Nanobody mutants against a Yersinia nickase/helicase

The target is a conjugal transfer nickase/helicase domain-containing protein from Yersinia alsatica, possibly just one domain of it: MKRDRHYQQDNGNRKIYVSAEKSRTPITDGIGEHFWQWLLDGCHSGSLAMNTPESRIHFIAGFIFLHSPGIFYQYKSENPSKTIEKPILQKAFERLGRHRRDKGTLYCCYLYKEKAGEGQFKKMSGYLIVTTKLFNHGAIPQDNPLLVIKPNTMI

The starting nanobody, numbered sequentially along its chain, is: QVQLVESGGGLVQAGGSLRLSCTASGRSLSNYRMAWFRQAPGKEREFLATVYWSTGYTYYMDSVKGRFTISRDKGKNTVYLQMDSLKPEDTAVYYCTAAAVDDLNKKYWGQGTQVTVSS

Predicted starting complex, target first:
Amino acid sequence: MKRDRHYQQDNGNRKIYVSAEKSRTPITDGIGEHFWQWLLDGCHSGSLAMNTPESRIHFIAGFIFLHSPGIFYQYKSENPSKTIEKPILQKAFERLGRHRRDKGTLYCCYLYKEKAGEGQFKKMSGYLIVTTKLFNHGAIPQDNPLLVIKPNTMI
Amino acid sequence: QVQLVESGGGLVQAGGSLRLSCTASGRSLSNYRMAWFRQAPGKEREFLATVYWSTGYTYYMDSVKGRFTISRDKGKNTVYLQMDSLKPEDTAVYYCTAAAVDDLNKKYWGQGTQVTVSS
């Protein structure tokens, strides 16, 4: 039984947050961990906009949708002392293994202007993260009612 | 609307402690998260910590973990910031904020309370 190897993936779910407020030194662990910490800080401070037409972060159906490449460029602009190229940053994030892995690494969402399923929309590509990886149960923000996840369509 | 009034600021020696209070009024906080920010002269406003009202869940910036504690008292509609091991660089105006969980981008701000840490 290969249960140990595949089951250890649970460690990837909560590694940083199991240390609780007594954090493992996440800022010094590498650029991927720094990006993750930046998401956490921004989500809980409100400095990262969420659920607006301009946001790179949206909530839907128990997931957080992170718009790619927009979220990585936002990180770079807010952390200019981190002189890292976007593809390296994006790969470092993916190596954390905290996003949902289905066929492919990117999901497609439509963000409608006025009503889900009708009229004008923007196509967005990005990652789905189970919301509890960034928010405690009971503290989860409301869904973006204008966002619709599309099956297996690359943008 | 939510009105927020901070208190408890003042002058304190380095290494000392201070507890800030923020009393909320105007509506139920049941779907709110409460936070503390600070702004030192000539610097941008800095997020410190958040507590979610209904669950008590807390989140801290690394810069204050272990020194600052956010808490709330539902009976008094009050959020606290306990600040220990204070340093001169903690000198700032401290602001309490409230944001509804269902309106993620709108914050209510208090007027601020001055904390000055002398060396």

All structures and effects of sequence changes here are computed, not measured.

1. Problem: Is Arg33Thr + Leu104Tyr predicted to strengthen or weaken the complex? Solution: Neither, so the starting design remains the current lead. In CDR1, Thr33 loses arginine's hydrogen bond to the target's Cys43 backbone. In CDR3, Tyr104 keeps leucine's contact with target Met50 but trades Pro141 for Gly46, while binder Tyr57 gains target His137. Losses and gains may cancel.

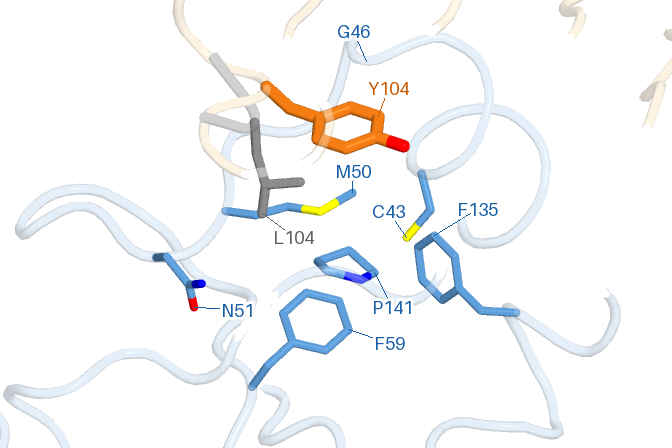
Leu104Tyr near target Gly46, Met50 and Pro141, with the old side chain gray, the new one orange and target residues blue. Here and below, any dashes link polar atoms that lie close in one sampled model; the text counts only contacts that most of the models share.

2. Problem: What does Arg33Asn + Tyr52Phe do to predicted affinity? Solution: It lowers it, and no reliable binding position emerges. Tyr52, in CDR2, normally hydrogen-bonds to target His44 and rests against His44 and Ala139. Phenylalanine lacks the hydroxyl for that bond, and asparagine may be too short to reach target Cys43.

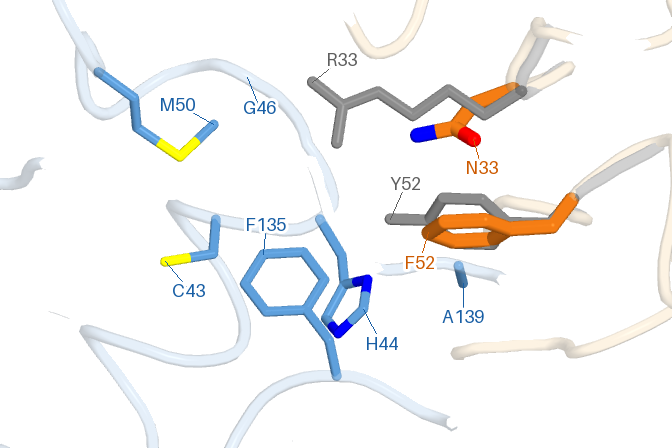
Arg33Asn + Tyr52Phe overlaid on the lead's pose, near target Cys43, His44 and Ala139.

3. Problem: After Tyr52Trp + Tyr59Leu, is binding expected to be more or less avid? Solution: Much less avid, with the pose uncertain. Tyr59, also in CDR2, lies against target helix residues Leu40, Asp41 and His44 and hydrogen-bonds to Gln37 and Asp41. Leucine's side chain cannot form those bonds, and tryptophan may crowd target His44.

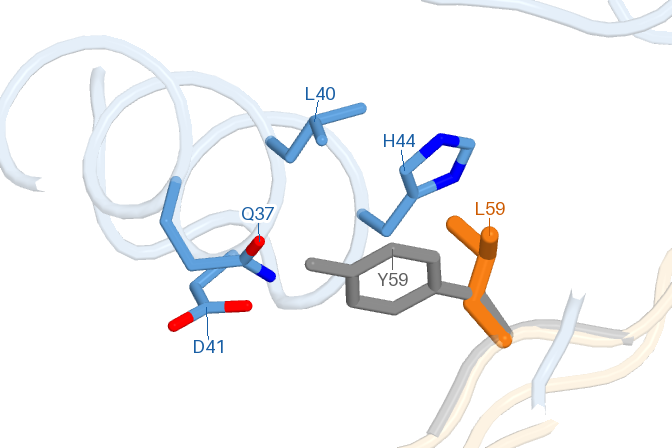
Tyr59Leu overlaid on the lead's pose, near target Gln37, Leu40, Asp41 and His44.

4. Problem: Is Tyr52Leu + Tyr59Leu a predicted gain-of-binding mutant? Solution: No, it loses heavily and has no dependable pose. Both leucines are hydrophobic, but neither offers the flat ring or hydroxyl of the tyrosines that meet target His44. A smaller residue at binder position 52 does not rescue Leu59.

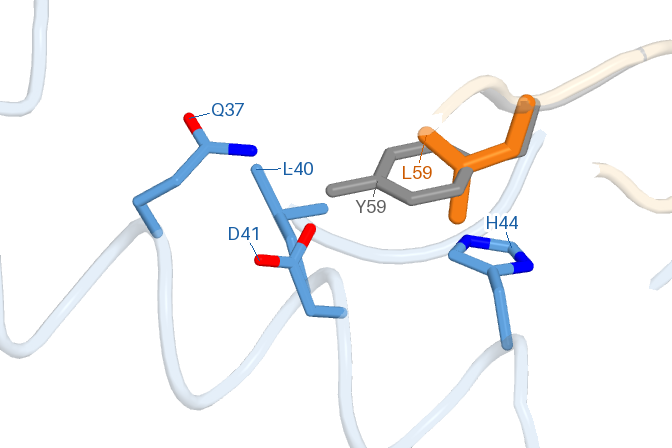
Tyr59Leu on the lead's pose, beside target Gln37, Leu40, Asp41 and His44.

5. Problem: Does Arg33Tyr + Tyr52Trp strengthen or weaken the modelled complex? Solution: It weakens it greatly, although binder Tyr59 is intact. The original residues bond to adjacent target residues, Cys43 and His44. Two bulky rings may not fit there, but the mutant's placement is too uncertain to tell.

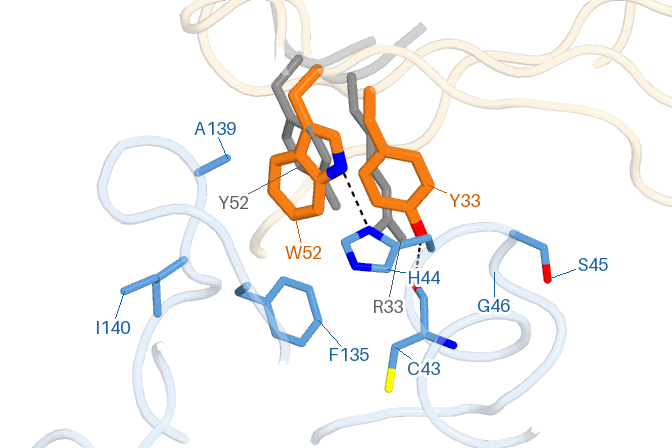
Arg33Tyr + Tyr52Trp near target Cys43, His44 and Ala139.

6. Problem: How does Thr55Pro + Tyr59Asn affect predicted affinity? Solution: It lowers it sharply, leaving no convincing pose. In the current lead, Thr55 of CDR2 leans on target Gly138, and proline could distort this binder loop. Asparagine can hydrogen-bond, but probably cannot match tyrosine's reach across the target helix.

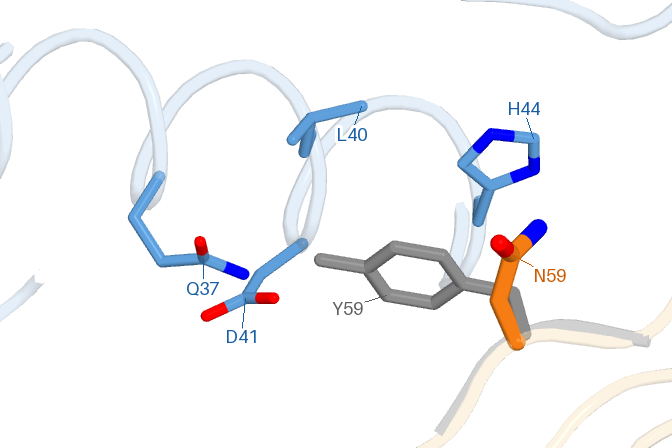
Tyr59Asn overlaid on the lead's pose, near target Gln37, Leu40, Asp41 and His44.

7. Problem: Is Tyr59Gly + Leu104Phe expected to bind more or less avidly? Solution: Far less avidly, without a settled pose. Glycine removes the entire side chain that engages target Gln37, Leu40, Asp41 and His44. That seems the likelier cause, since mutant 1 tolerates a ring at binder position 104.

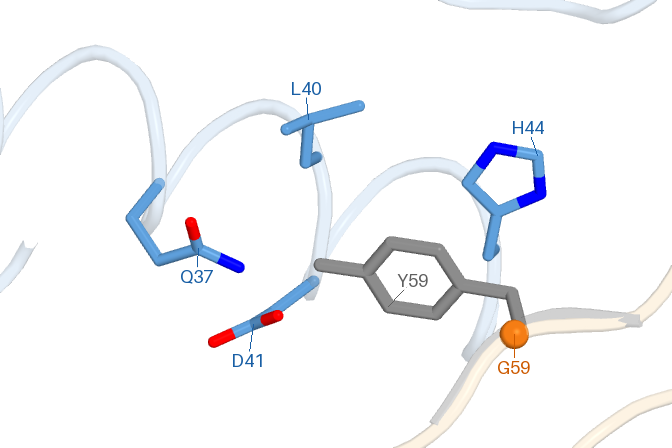
Tyr59Gly overlaid on the lead's pose, near target Gln37, Leu40, Asp41 and His44.

8. Problem: Should Arg33Ile + Leu104Ala count as a predicted gain in binding? Solution: No, it is a large loss, and the placement is unreliable. Isoleucine's side chain cannot bond to the target's Cys43 backbone, and alanine offers little surface to Met50 and Pro141. Unlike in mutant 1, there may be nothing to compensate.

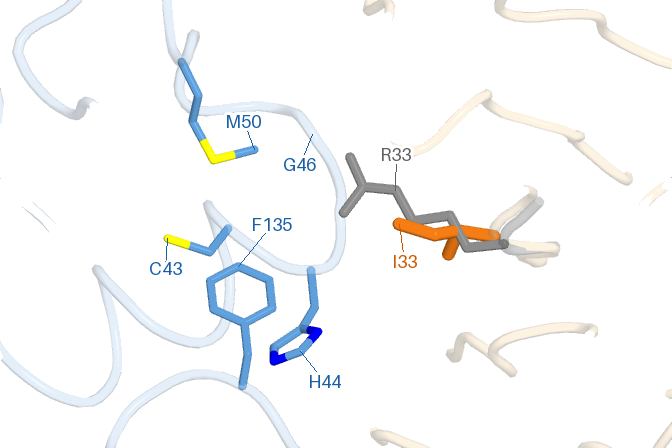
Arg33Ile overlaid on the lead's pose, near target Cys43 and His44.

9. Problem: Is Tyr52His + Thr55Asp predicted to strengthen or weaken the complex? Solution: To weaken it greatly, with no clear pose. Histidine is shorter than tyrosine and may miss the bond to target His44. Aspartate brings a charge, potentially costly to bury, where threonine meets target Gly138.

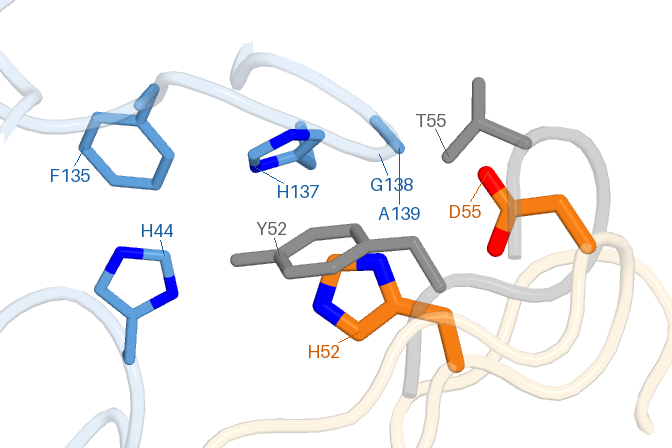
Tyr52His + Thr55Asp near target His44, Gly138 and Ala139.

10. Problem: What does Ala99Ile + Leu104Pro in CDR3 do to predicted affinity? Solution: It raises it, and this mutant becomes the current lead. Ile99 grazes target Ser45, where alanine has no lasting contact, and Pro104 retains target Met50 and Pro141. Binder Arg33 gains packing on target His44, and binder Lys107 on target Gly46, although binder Thr50 loses its bond to the His44 backbone. Proline may help by stiffening the loop.

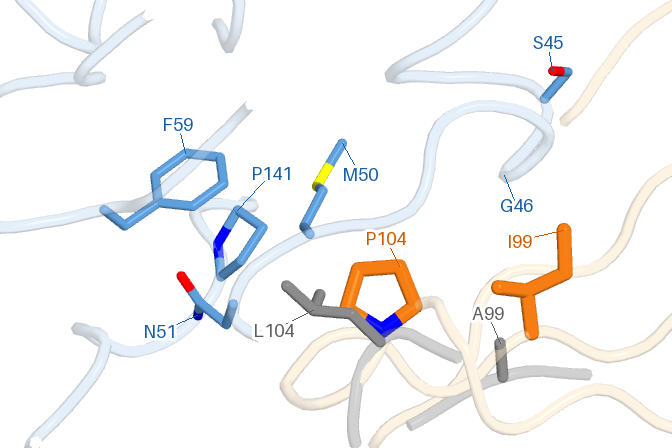
Ala99Ile + Leu104Pro near target Ser45, Met50 and Pro141.

11. Problem: After Thr55Ser + Asp102Leu, is binding expected to be more or less avid? Solution: Much less avid, and the pose is doubtful. In the current lead, Thr55 only brushes target His137, while Asp102 of CDR3 rests on target Gln142. Serine is a mild replacement, so suspicion falls on placing a nonpolar leucine against a polar glutamine.

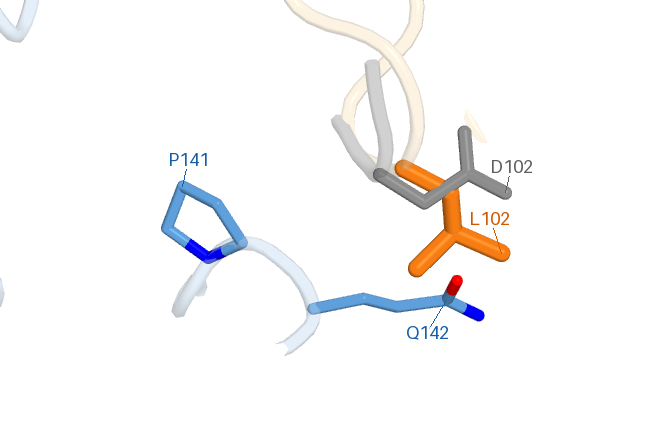
Asp102Leu overlaid on the lead's pose, near target Pro141 and Gln142.

12. Problem: Is Tyr52Phe + Pro104Phe a predicted gain-of-binding mutant? Solution: No, it loses binding. Phe52 keeps target Ala139 but loses both its bond and its packing with His44. Phe104 adds target Cys43 and Phe135 to Met50 and Pro141. Binder Arg33 and Tyr57 gain bonds to target His44, and Tyr57 also reaches Ala139. These additions apparently cannot offset the missing hydroxyl, the lost proline rigidity, or both.

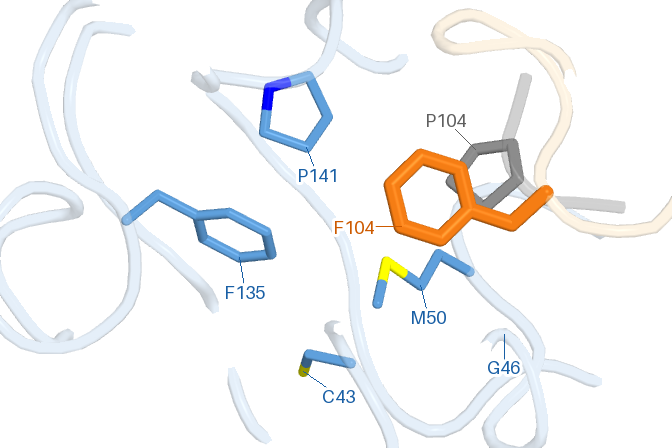
Pro104Phe near target Cys43, Met50, Phe135 and Pro141.

13. Problem: Does Arg33Lys + Asp102Asn strengthen or weaken the modelled complex? Solution: It strengthens it, and both replacements enter the current lead. Lys33 bonds to the backbone of target Cys43 and His44, whereas arginine bonds only to Cys43 and packs against His44. Asn102 keeps aspartate's packing on target Gln142 and adds a bond to its backbone. Both can donate hydrogens to backbone carbonyls, which may explain the gain. Binder Thr55 returns to target Gly138, while binder Pro104 leaves target Pro141.

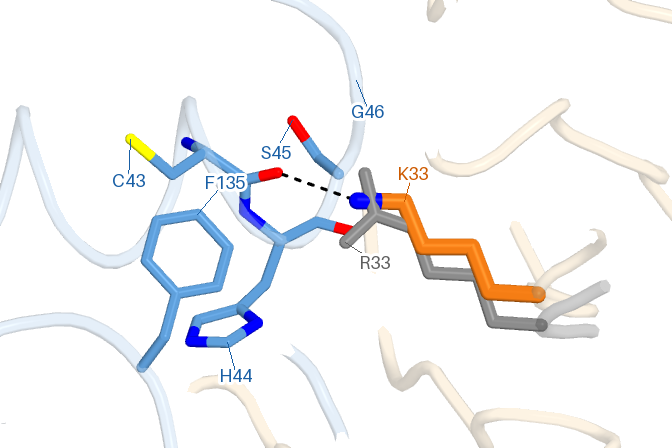
Arg33Lys near target Cys43 and His44.

14. Problem: How does Lys33Tyr + Tyr59Thr affect predicted affinity? Solution: It lowers it sharply, and no trustworthy pose remains. A rigid ring may not reproduce lysine's bonds to target Cys43 and His44. Threonine keeps a hydroxyl, but probably holds it too far from target Gln37 and Asp41.

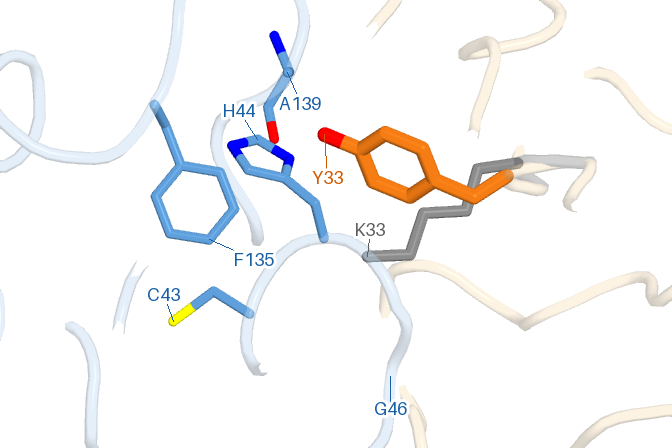
Lys33Tyr overlaid on the lead's pose, near target Cys43 and His44.

15. Problem: Is Thr55Ser + Lys107Arg expected to bind more or less avidly? Solution: More avidly, making it the current lead. Ser55 preserves the packing and backbone bond that threonine now has with target Gly138. Arg107, in CDR3, keeps lysine's bond to the target's Gly46 backbone but not its packing there. These contacts do not explain the gain, though serine's acceptability further implicates Leu102 in mutant 11.

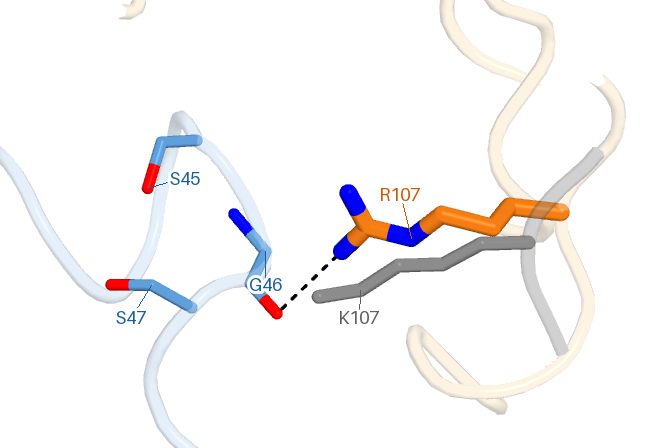
Lys107Arg near target Ser45, Gly46 and Ser47.

16. Problem: Should Tyr59His + Asn102Leu count as a predicted gain in binding? Solution: No, it is a large loss with an unresolved pose. Histidine's smaller ring may not span target Gln37, Leu40, Asp41 and His44. Leucine cannot replace the bonds that Asn102 now makes to both the backbone and side chain of target Gln142.

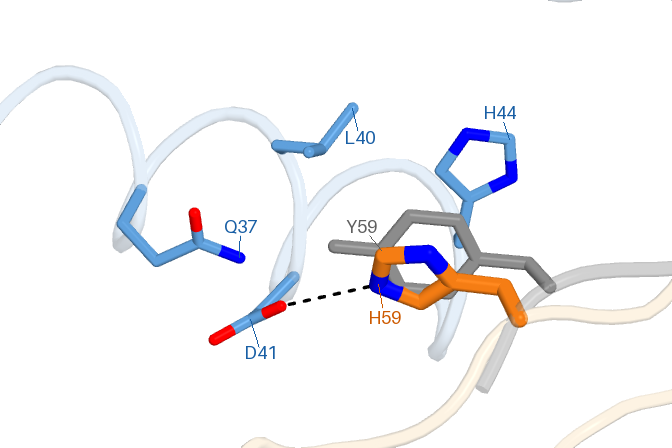
Tyr59His near target Gln37, Leu40, Asp41 and His44.

17. Problem: Is Val101Lys + Asp103Asn in CDR3 predicted to strengthen or weaken the complex? Solution: To strengthen it, so both replacements join the current lead. Valine packs on target Pro141, whereas lysine lightly touches Met50 and the Gly138 to Pro141 loop. Binder residue 103 has no persistent target contact in either form. Binder Thr50 regains its bond to the target's His44 backbone, so the benefit may be indirect.

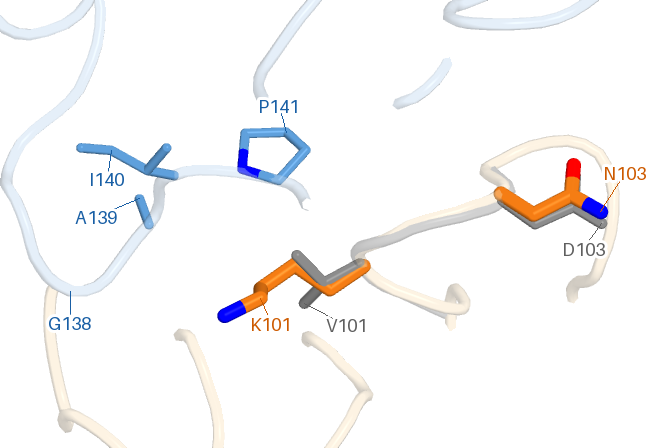
Val101Lys + Asp103Asn near target Gly138, Ala139, Ile140 and Pro141.

18. Problem: What does Lys33Val + Asn105Asp do to predicted affinity? Solution: It lowers it greatly. Val33 loses both backbone bonds to target Cys43 and His44, and the binder's framework Phe47 loses its packing on His44. Residue 105 of CDR3 makes no steady contact before or after. The lost bonds are a plausible cause, though the added negative charge may also matter.

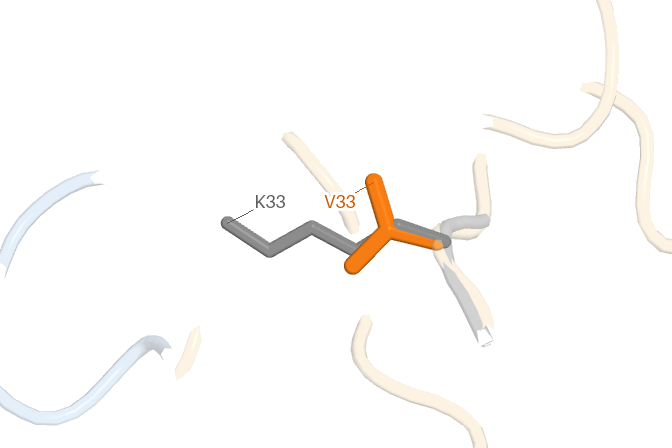
Lys33Val with the previous binder overlaid on the new pose, and no target residue close enough to draw.

The best design is mutant 17, with a confidently modelled interface and far better predicted binding than the start. It carries Arg33Lys + Thr55Ser + Ala99Ile + Val101Lys + Asp102Asn + Asp103Asn + Leu104Pro + Lys107Arg: QVQLVESGGGLVQAGGSLRLSCTASGRSLSNYKMAWFRQAPGKEREFLATVYWSSGYTYYMDSVKGRFTISRDKGKNTVYLQMDSLKPEDTAVYYCTAIAKNNPNKRYWGQGTQVTVSS

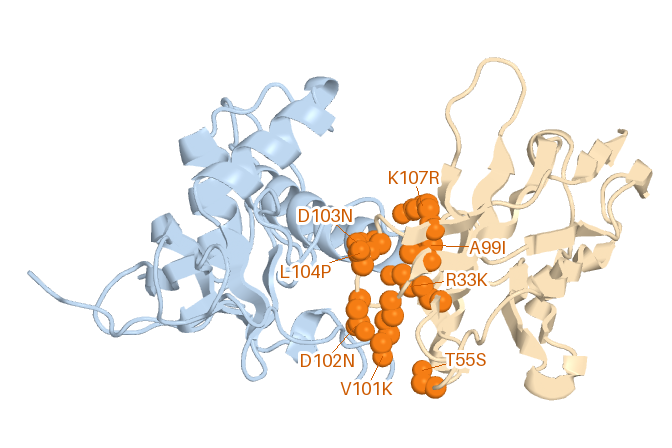
The final complex, with the target pale blue, the binder pale orange and the replaced side chains as orange spheres.

Since replacements always come in pairs, individual preferences are inferences. The predictions favor keeping binder Tyr52 and Tyr59, whose rings and hydroxyls engage the target helix from Gln37 to His44, supported by binder Phe47, Thr50 and Met61. They favor hydrogen-bond donors facing the target backbone: Lys33 at Cys43 and His44, a small Ser55 at Gly138, Asn102 at Gln142 and Arg107 at Gly46. Binder Pro104 suits target Gly46 and Met50, and binder Tyr57 covers target Asn136 and Ala139. They argue against replacing Tyr52 or Tyr59, even with another ring, and against valine, isoleucine or tyrosine at binder position 33 and leucine at 102.